Editing a minibinder against a bacterial transcriptional accessory protein

The starting design is an 84-residue minibinder: SNLDDFTPEEIENLVEQIVEHARKQIAKYGGQASIVGDPLKDKDGNKYRLVIYENKDGSIEAELSILPKGSTTPIVKRYLLREN

Its target is a bacterial transcriptional accessory protein, or possibly one domain of it: MEDDKRPKGQINIDLKEDIAQGIYSNLAIITHSSAEFVLDFVRVMPGVPKAEVKSRIILTPEHAKRFMNALKDNISKFESMHGQIKKTDDGGPMMPMNFGGPTAQA

Predicted structure:
């Protein structure tokens, strides 16, 4: 048997069981100030009148931007292996919800 | 659960809860908000999309687009989240 050769004092990531089950989310509300981004993950269900925030993640602006880019890259890898992720009803008559008015230009 | 089982009334109530949550967060933190989620459908086949944006005058609004089944023209409702 080979000895464990990891250096002493190495940081270990521990995933506790109650976190490992995860939180299903089908809606997110993102707010920000100059100091932080707040990601509120919500689960919405038919027949349930309350929409609870299941998890809140707070990121610095720099970390939020890094997270966005990392997620984008991971999605690109997924699509290379499994094909393009299809939008629900993206070919339907639904117009973009954020129409460009004079004040909404870029 | 089946996400197509929402009644129209349930989706309108959900939108009001989202808008109120976003309004409180913007007031507390002094910032902006965005919504990430798939368009919702109700059991009548209507489709819903909610977006938050900032206007040039600095006001923040939520815009709900409702596309009735079989229509190509959405009905649009707007909610004020922050005055200019």
């Amino acid at each position: 048997m080979e000895d464990d050769k990891r250096p002493k004092g190495q940081i270990n990531i521990d995933l506790k069981e109650d976190i490992a089950q995860g939180i299903y989310s089908n809606l997110a509300i993102i707010t920000h100030s100059s100091a932080e981004f707040v990601l509120d993950f919500v689960r919405v269900m038919p027949g349930v009148p309350k929409a609870e925030v299941k998890s809140r993640i707070i990121l610095t602006p720099e970390h939020a931007k890094r997270f966005m880019n990392a997620l984008k890259d991971n999605i690109s890898k997924f699509e290379s292996m499994h094909g393009q992720i299809k939008k629900t009803d993206d070919g339907g008559p639904m117009m973009p919800m954020n129409f460009g008015g004079p004040t909404a230009q870029a | 659960s089946n996400l197509d089982d929402f009644t129209p009334e349930e989706i309108e109530n959900l939108v009001e809860q989202i808008v109120e949550h976003a309004r409180k967060q913007i007031a507390k933190y002094g910032g902006q908000a965005s919504i990430v989620g798939d368009p919702l459908k109700d059991k009548d086949g209507n489709k819903y999309r909610l977006v938050i944006y900032e206007n040039k005058d600095g006001s923040i609004e939520a815009e709900l687009s409702i596309l009735p089944k079989g229509s190509t023209t959405p009905i649009v409702k707007r909610y004020l989240l922050r005055e200019n």

Every structure and outcome here comes from computation, not from measurement.

The binder's first strand lies along a target strand, with binder Q32, S34 and V36 making backbone hydrogen bonds to target H32, I30 and A28. Its first helix covers target L27 and I29 and reaches the target loop from V44 to A51. Farther along the binder, the third and fourth strands meet a methionine-rich target loop around M97. Each trial edits the template, meaning the best design so far.

Trial 1. A33S makes the design more likely to bind, by the model. This first-strand alanine only grazes target I30 and T31, whereas the serine, in a shifted pose, makes a backbone hydrogen bond to target H32. A small polar residue may help the paired strands settle together. The edit enters the template.

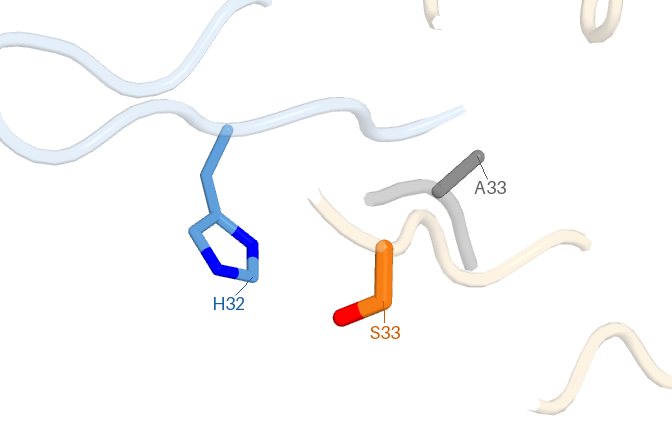
A33S beside target H32, with the old binder laid onto the new pose, the old side chain gray, the new one orange and the target blue. These views use one predicted model apiece and draw its polar contacts as dashes; only those that persist from model to model count as bonds in the text.

Trial 2. K47R and R49K together have a neutral predicted effect. Both keep a positive charge on the third strand. As the pose shifts, binder position 47 trades packing against target M95 for a light touch on G91, while position 49 settles more fully against target F99. The loss and gain may cancel, and neither edit is kept.

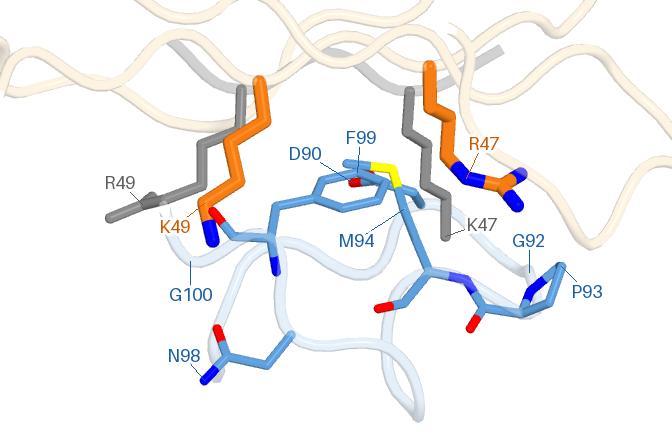
K47R and R49K with the target loop that includes D90, M94 and F99.

Trial 3. I35L leaves the design about as likely to bind, by the model. The first-strand isoleucine shares a backbone hydrogen bond with target I30; the leucine instead rests against target I29. The pose moves, bringing binder V51 and Y53 onto target P102. This looks like an exchange of comparable contacts, and the template keeps I35.

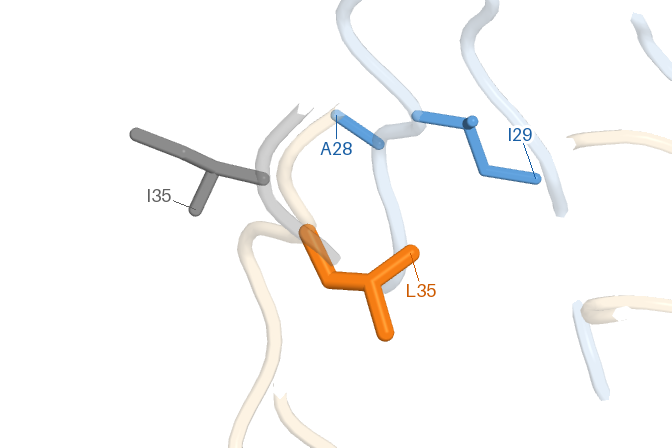
I35L near target A28 and I29, with the old binder laid onto the new pose.

Trial 4. For F6L, the predicted effect is negative. In the binder's opening loop, phenylalanine spans target V44, M45 and P46. Leucine retains V44 and P46, and binder L3 joins it against V44 in a shifted pose. Its short, branched shape may suit this surface less well, though the contacts do not settle the cause. F6 stays.

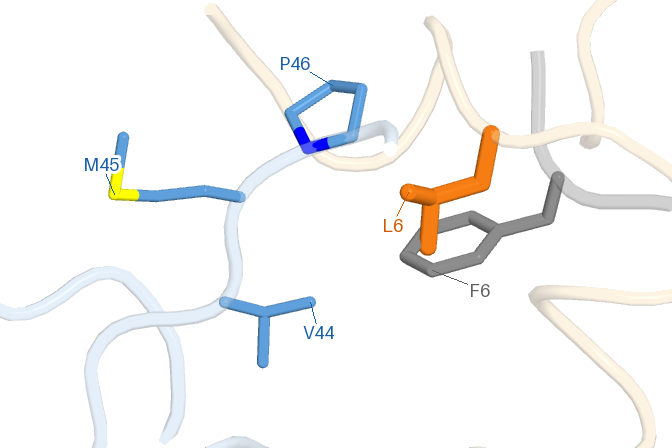
F6L beside target V44, M45 and P46.

Trial 5. With Q17A and H21E, the design is far less likely to bind, by the model. On the template's first helix, Q17 hydrogen-bonds to the backbone of target P49 and A51, while H21 lies against target I29 and bonds to D40. The variant cannot be placed reliably, so its contacts are unknown. Glutamate could be repelled by the acidic D40, but the edits are not tested separately. Both are dropped.

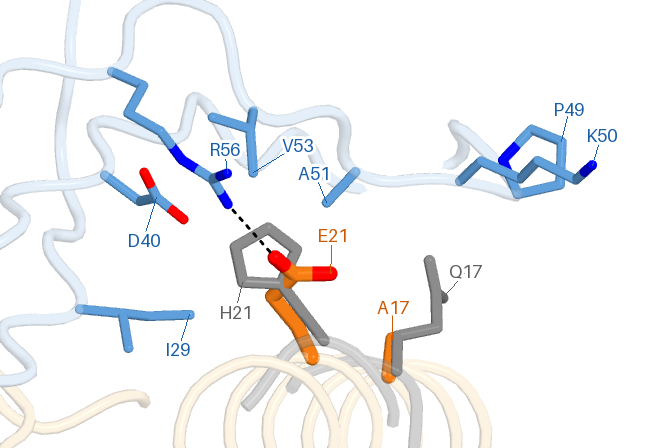
Q17A and H21E among target residues including I29, D40, P49 and A51.

Trial 6. Q17M and S65T produce no clear change in predicted binding. Methionine cannot make the glutamine's hydrogen bonds and only skims target P49. Binder position 65, on the fourth strand, has no lasting contact either way, while a pose shift brings binder R49 against target M97. The glutamine's bonds seem dispensable here, or are compensated. The template is unchanged.

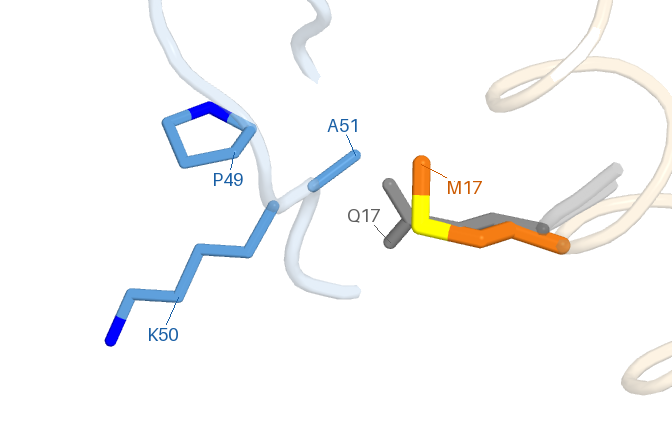
Q17M next to target P49, K50 and A51.

Trial 7. Q32I and D38L have a positive predicted effect. Binder position 32 goes from resting against target H32 to pairing with its backbone, and loop position 38 moves its faint contact from target N26 to L27. In the new pose, binder G31 also bonds to the H32 backbone, and binder I35 and L40 meet target I29 and T88, although binder Q17 loses its bond to target A51. Better strand pairing is a plausible reason, but neither edit can take sole credit. Both are carried forward.

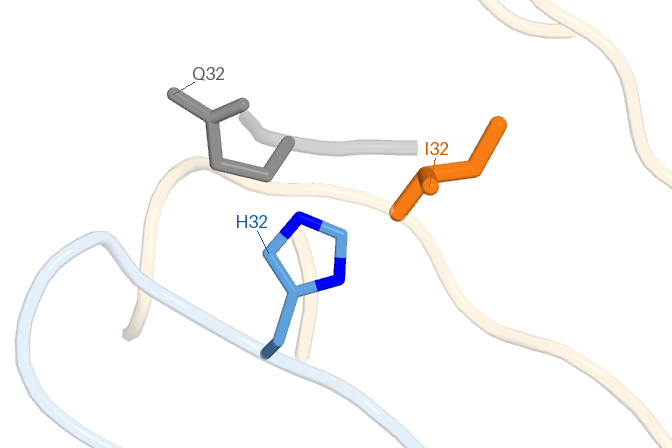
Q32I beside target H32, with the old binder laid onto the new pose.

Trial 8. Y29T is about neutral, by the model. At the end of the first helix, tyrosine leans on target V38 and hydrogen-bonds to R56; the shorter threonine just reaches target T31, H32 and S33. Binder G31 loses its backbone bond, and binder L67 gains contact with target M95. The contacts do not clearly explain why these losses cost so little. Y29 remains.

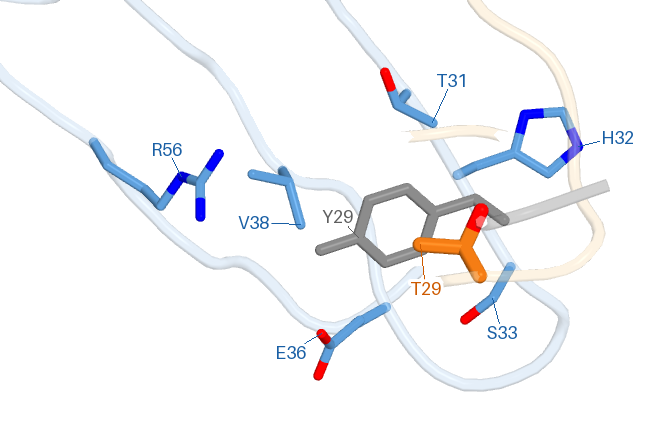
Y29T among target residues including T31, H32, V38 and R56.

Trial 9. V36L and I52T have a strongly negative predicted effect. Binder position 36 keeps its backbone bond to target A28, and position 52 only brushes the target's far end before and after. Binder I35 comes off target I29, while binder L3 finds target N26. Leucine may disturb the paired strand, or threonine may weaken the binder's own hydrophobic packing at the third strand. Neither is adopted.

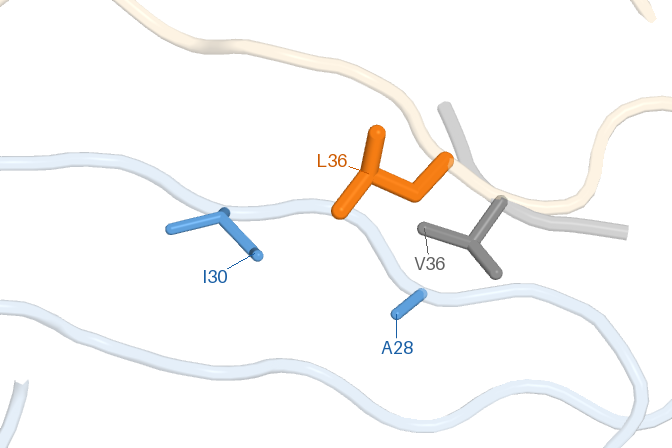
V36L beside target A28 and I30.

Trial 10. I32M with V36I makes the design less likely to bind, by the model. Both first-strand positions keep their backbone bonds, and methionine adds packing against target H32. However, binder G31 loses its bond to H32, and binder I35 leaves target I29. The pair seems to loosen the fit of its neighbours, and the template stays as it is.

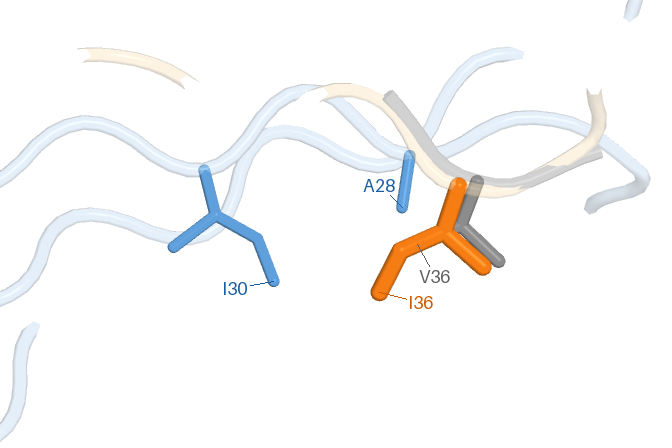
V36I with target A28 and I30.

Trial 11. The predicted effect of L38I is negligible. Either side chain makes only glancing contact with target L27 from this binder loop, so moving the branch point probably matters little. The template keeps leucine.

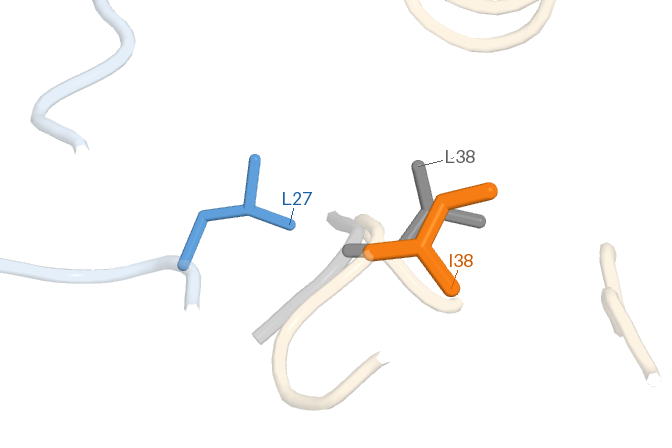
L38I near target L27.

Trial 12. Q17L and G37L leave the design much less likely to bind, by the model. Binder L17 lies against target K50 instead of bonding to the P49 backbone, and L37 presses against target N26 and L27, which glycine hardly reaches. Binder V36 gains target I30, but binder E10 and L40 lose packing with target P46 and T88. Since methionine is tolerated at position 17 in trial 6, losing the flexible loop glycine is a reasonable but unproven suspect. Both edits are discarded.

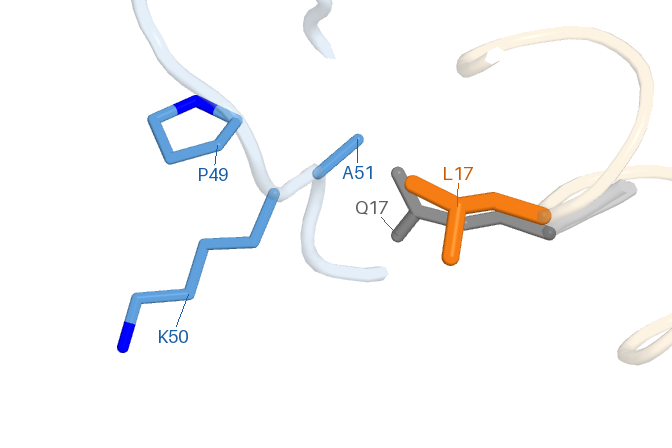
Q17L beside target P49, K50 and A51.

Trial 13. With E54R, the design is more likely to bind, by the model. Neither residue at this third-strand position keeps in contact with the target, so the contacts offer no explanation. Reversing the charge might act through longer-range electrostatics or through the binder's own fold. R54 joins the template.

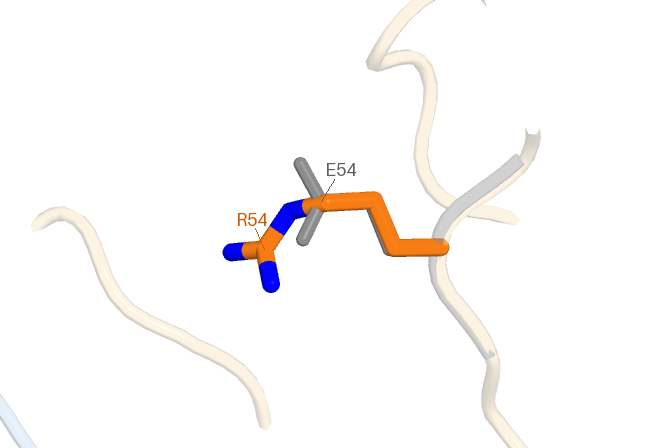
E54R with the old binder laid onto the new pose and no target residue near enough to draw.

Trial 14. V36L, now on its own, has a strongly negative predicted effect. The backbone bond to target A28 survives, and leucine even adds packing there, so no lost contact accounts for the drop. Valine favors strand geometry more than leucine does, and the result with isoleucine in trial 10 suggests size may matter too. This edit alone could explain trial 9. Valine stays.

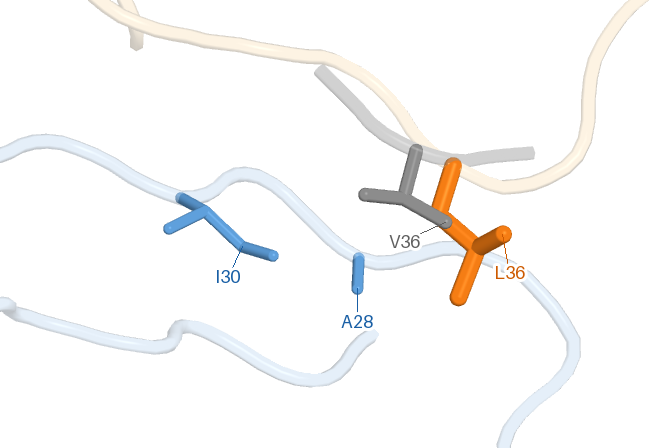
V36L alongside target A28 and I30.

Trial 15. For F6M and L40V, the predicted effect is positive. Methionine covers target V44 and P46 but not M45, and second-strand position 40 gives up a faint contact with target D89. Binder V36 and R49 gain packing against target A28 and M94. Leucine at position 6 also lacks the M45 contact, so that loss alone is unlikely to explain trial 4. Methionine's flexibility may help, or the gain may come from V40. Both edits are kept.

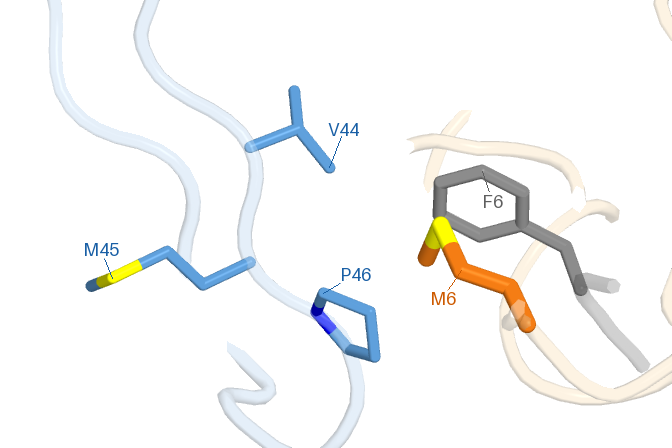
F6M with target V44, M45 and P46.

Trial 16. By the model, S33F makes the design far less likely to bind. In the current template, the serine hydrogen-bonds to target T31. Phenylalanine instead lies across target I29 and T31, while binder I35 loses I29 and binder Y29 loses its bond to target R56. Binder K28 also moves away from the like-charged R56, but any relief is outweighed. The ring probably crowds a site suited to small residues, and serine is retained.

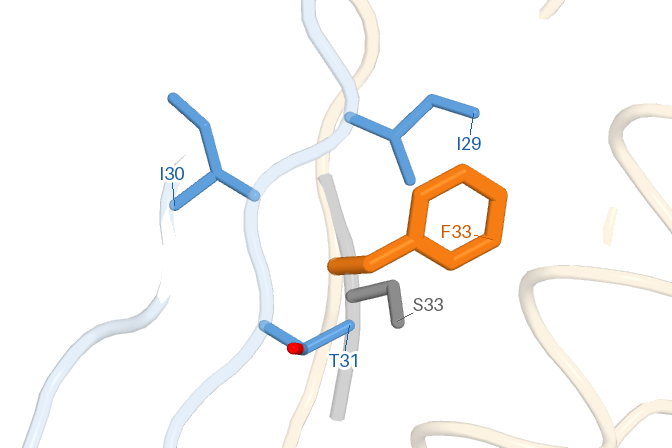
S33F beside target I29, I30 and T31.

Trial 17. K41Y and R54Y have a large negative predicted effect. On the second strand, K41 forms a salt bridge with target D89; the uncharged tyrosine merely grazes T88. Position 54 still has no lasting contact. Binder G31 loses its bond to target H32, although binder I32 gains contact there and binder K47 meets D89. The broken salt bridge may contribute, as may removing the arginine that helps in trial 13. Neither edit is kept.

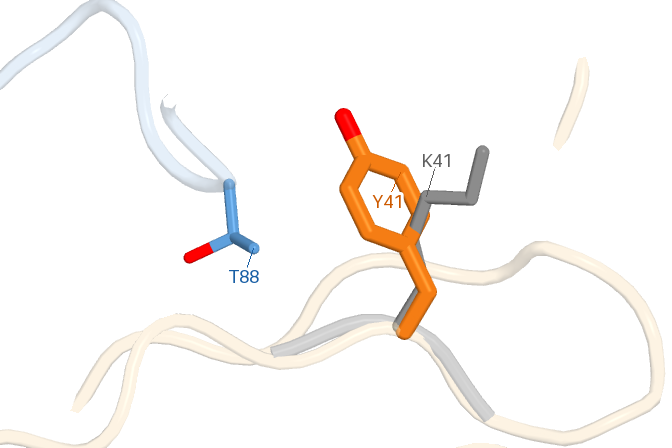
K41Y near target T88, with the old binder laid onto the new pose.

Trial 18. S1Q leaves predicted binding essentially unchanged. The binder's first residue goes from no consistent contact to a light brush with target Y24 and N26, probably too peripheral to matter. The template keeps serine.

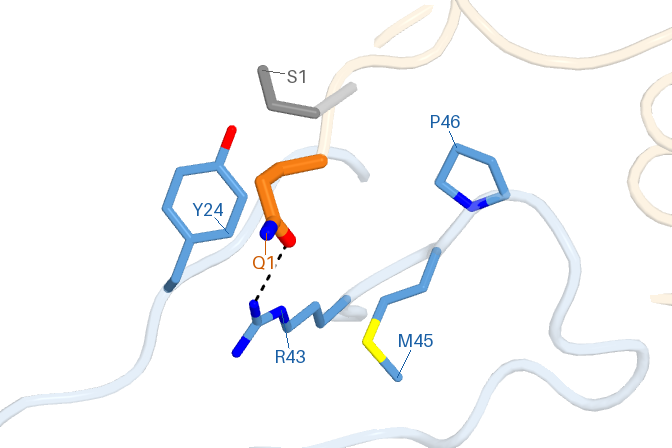
S1Q with target Y24, R43, M45 and P46.

The best design overall is the template from trial 15, carrying F6M, Q32I, A33S, D38L, L40V and E54R. By the model, it is far more likely to bind than the starting design, and its interface is predicted with confidence.

Final sequence: SNLDDMTPEEIENLVEQIVEHARKQIAKYGGISSIVGLPVKDKDGNKYRLVIYRNKDGSIEAELSILPKGSTTPIVKRYLLREN

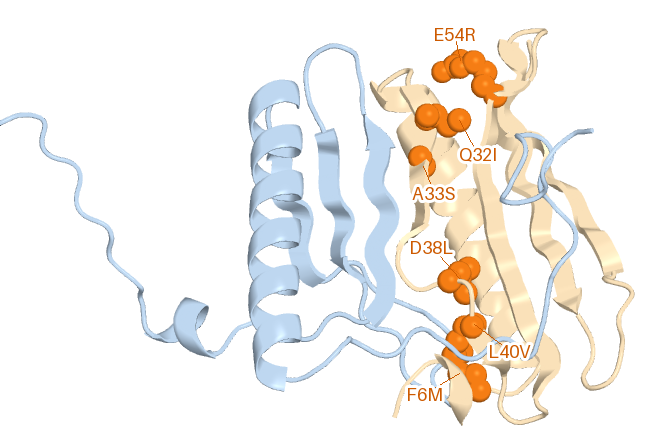
The whole final complex, with the target pale blue, the binder pale orange and the side chains that differ from the start as orange spheres.

The predictions favor a binder that pairs a strand with target A28 to H32, using the backbone of binder positions 31, 32, 34 and 36. Side chains along that strand still matter. Binder position 33 does best with a small, polar serine that can bond to target T31, and position 36 with a compact valine. Isoleucine or leucine at position 35 can cover target I29. Binder I32 and L38 are favored as a pair.

Around the strand, the favored design places hydrophobic M6, L14 and I18 against target V44, P46, L27 and I29. Binder H21 hydrogen-bonds to target D40, and binder Q25 and Y29 to target R56, though the tyrosine is replaceable. Positively charged binder K41 meets target D89, while binder R49, V51 and L67 provide a surface for target M94 and M97. Arginine is preferred at binder position 54 for no visible reason, and M6 is supported only together with V40.

The predictions argue against a bulky ring at binder position 33 and against leucine at 36 or 6. Paired edits suggest, less firmly, avoiding an acid at binder position 21, isoleucine at 36, a large replacement for G37 and the loss of charge at 41. Added hydrophobic contact is not enough on this target: the predictions favor side chains that fit without disturbing their neighbours.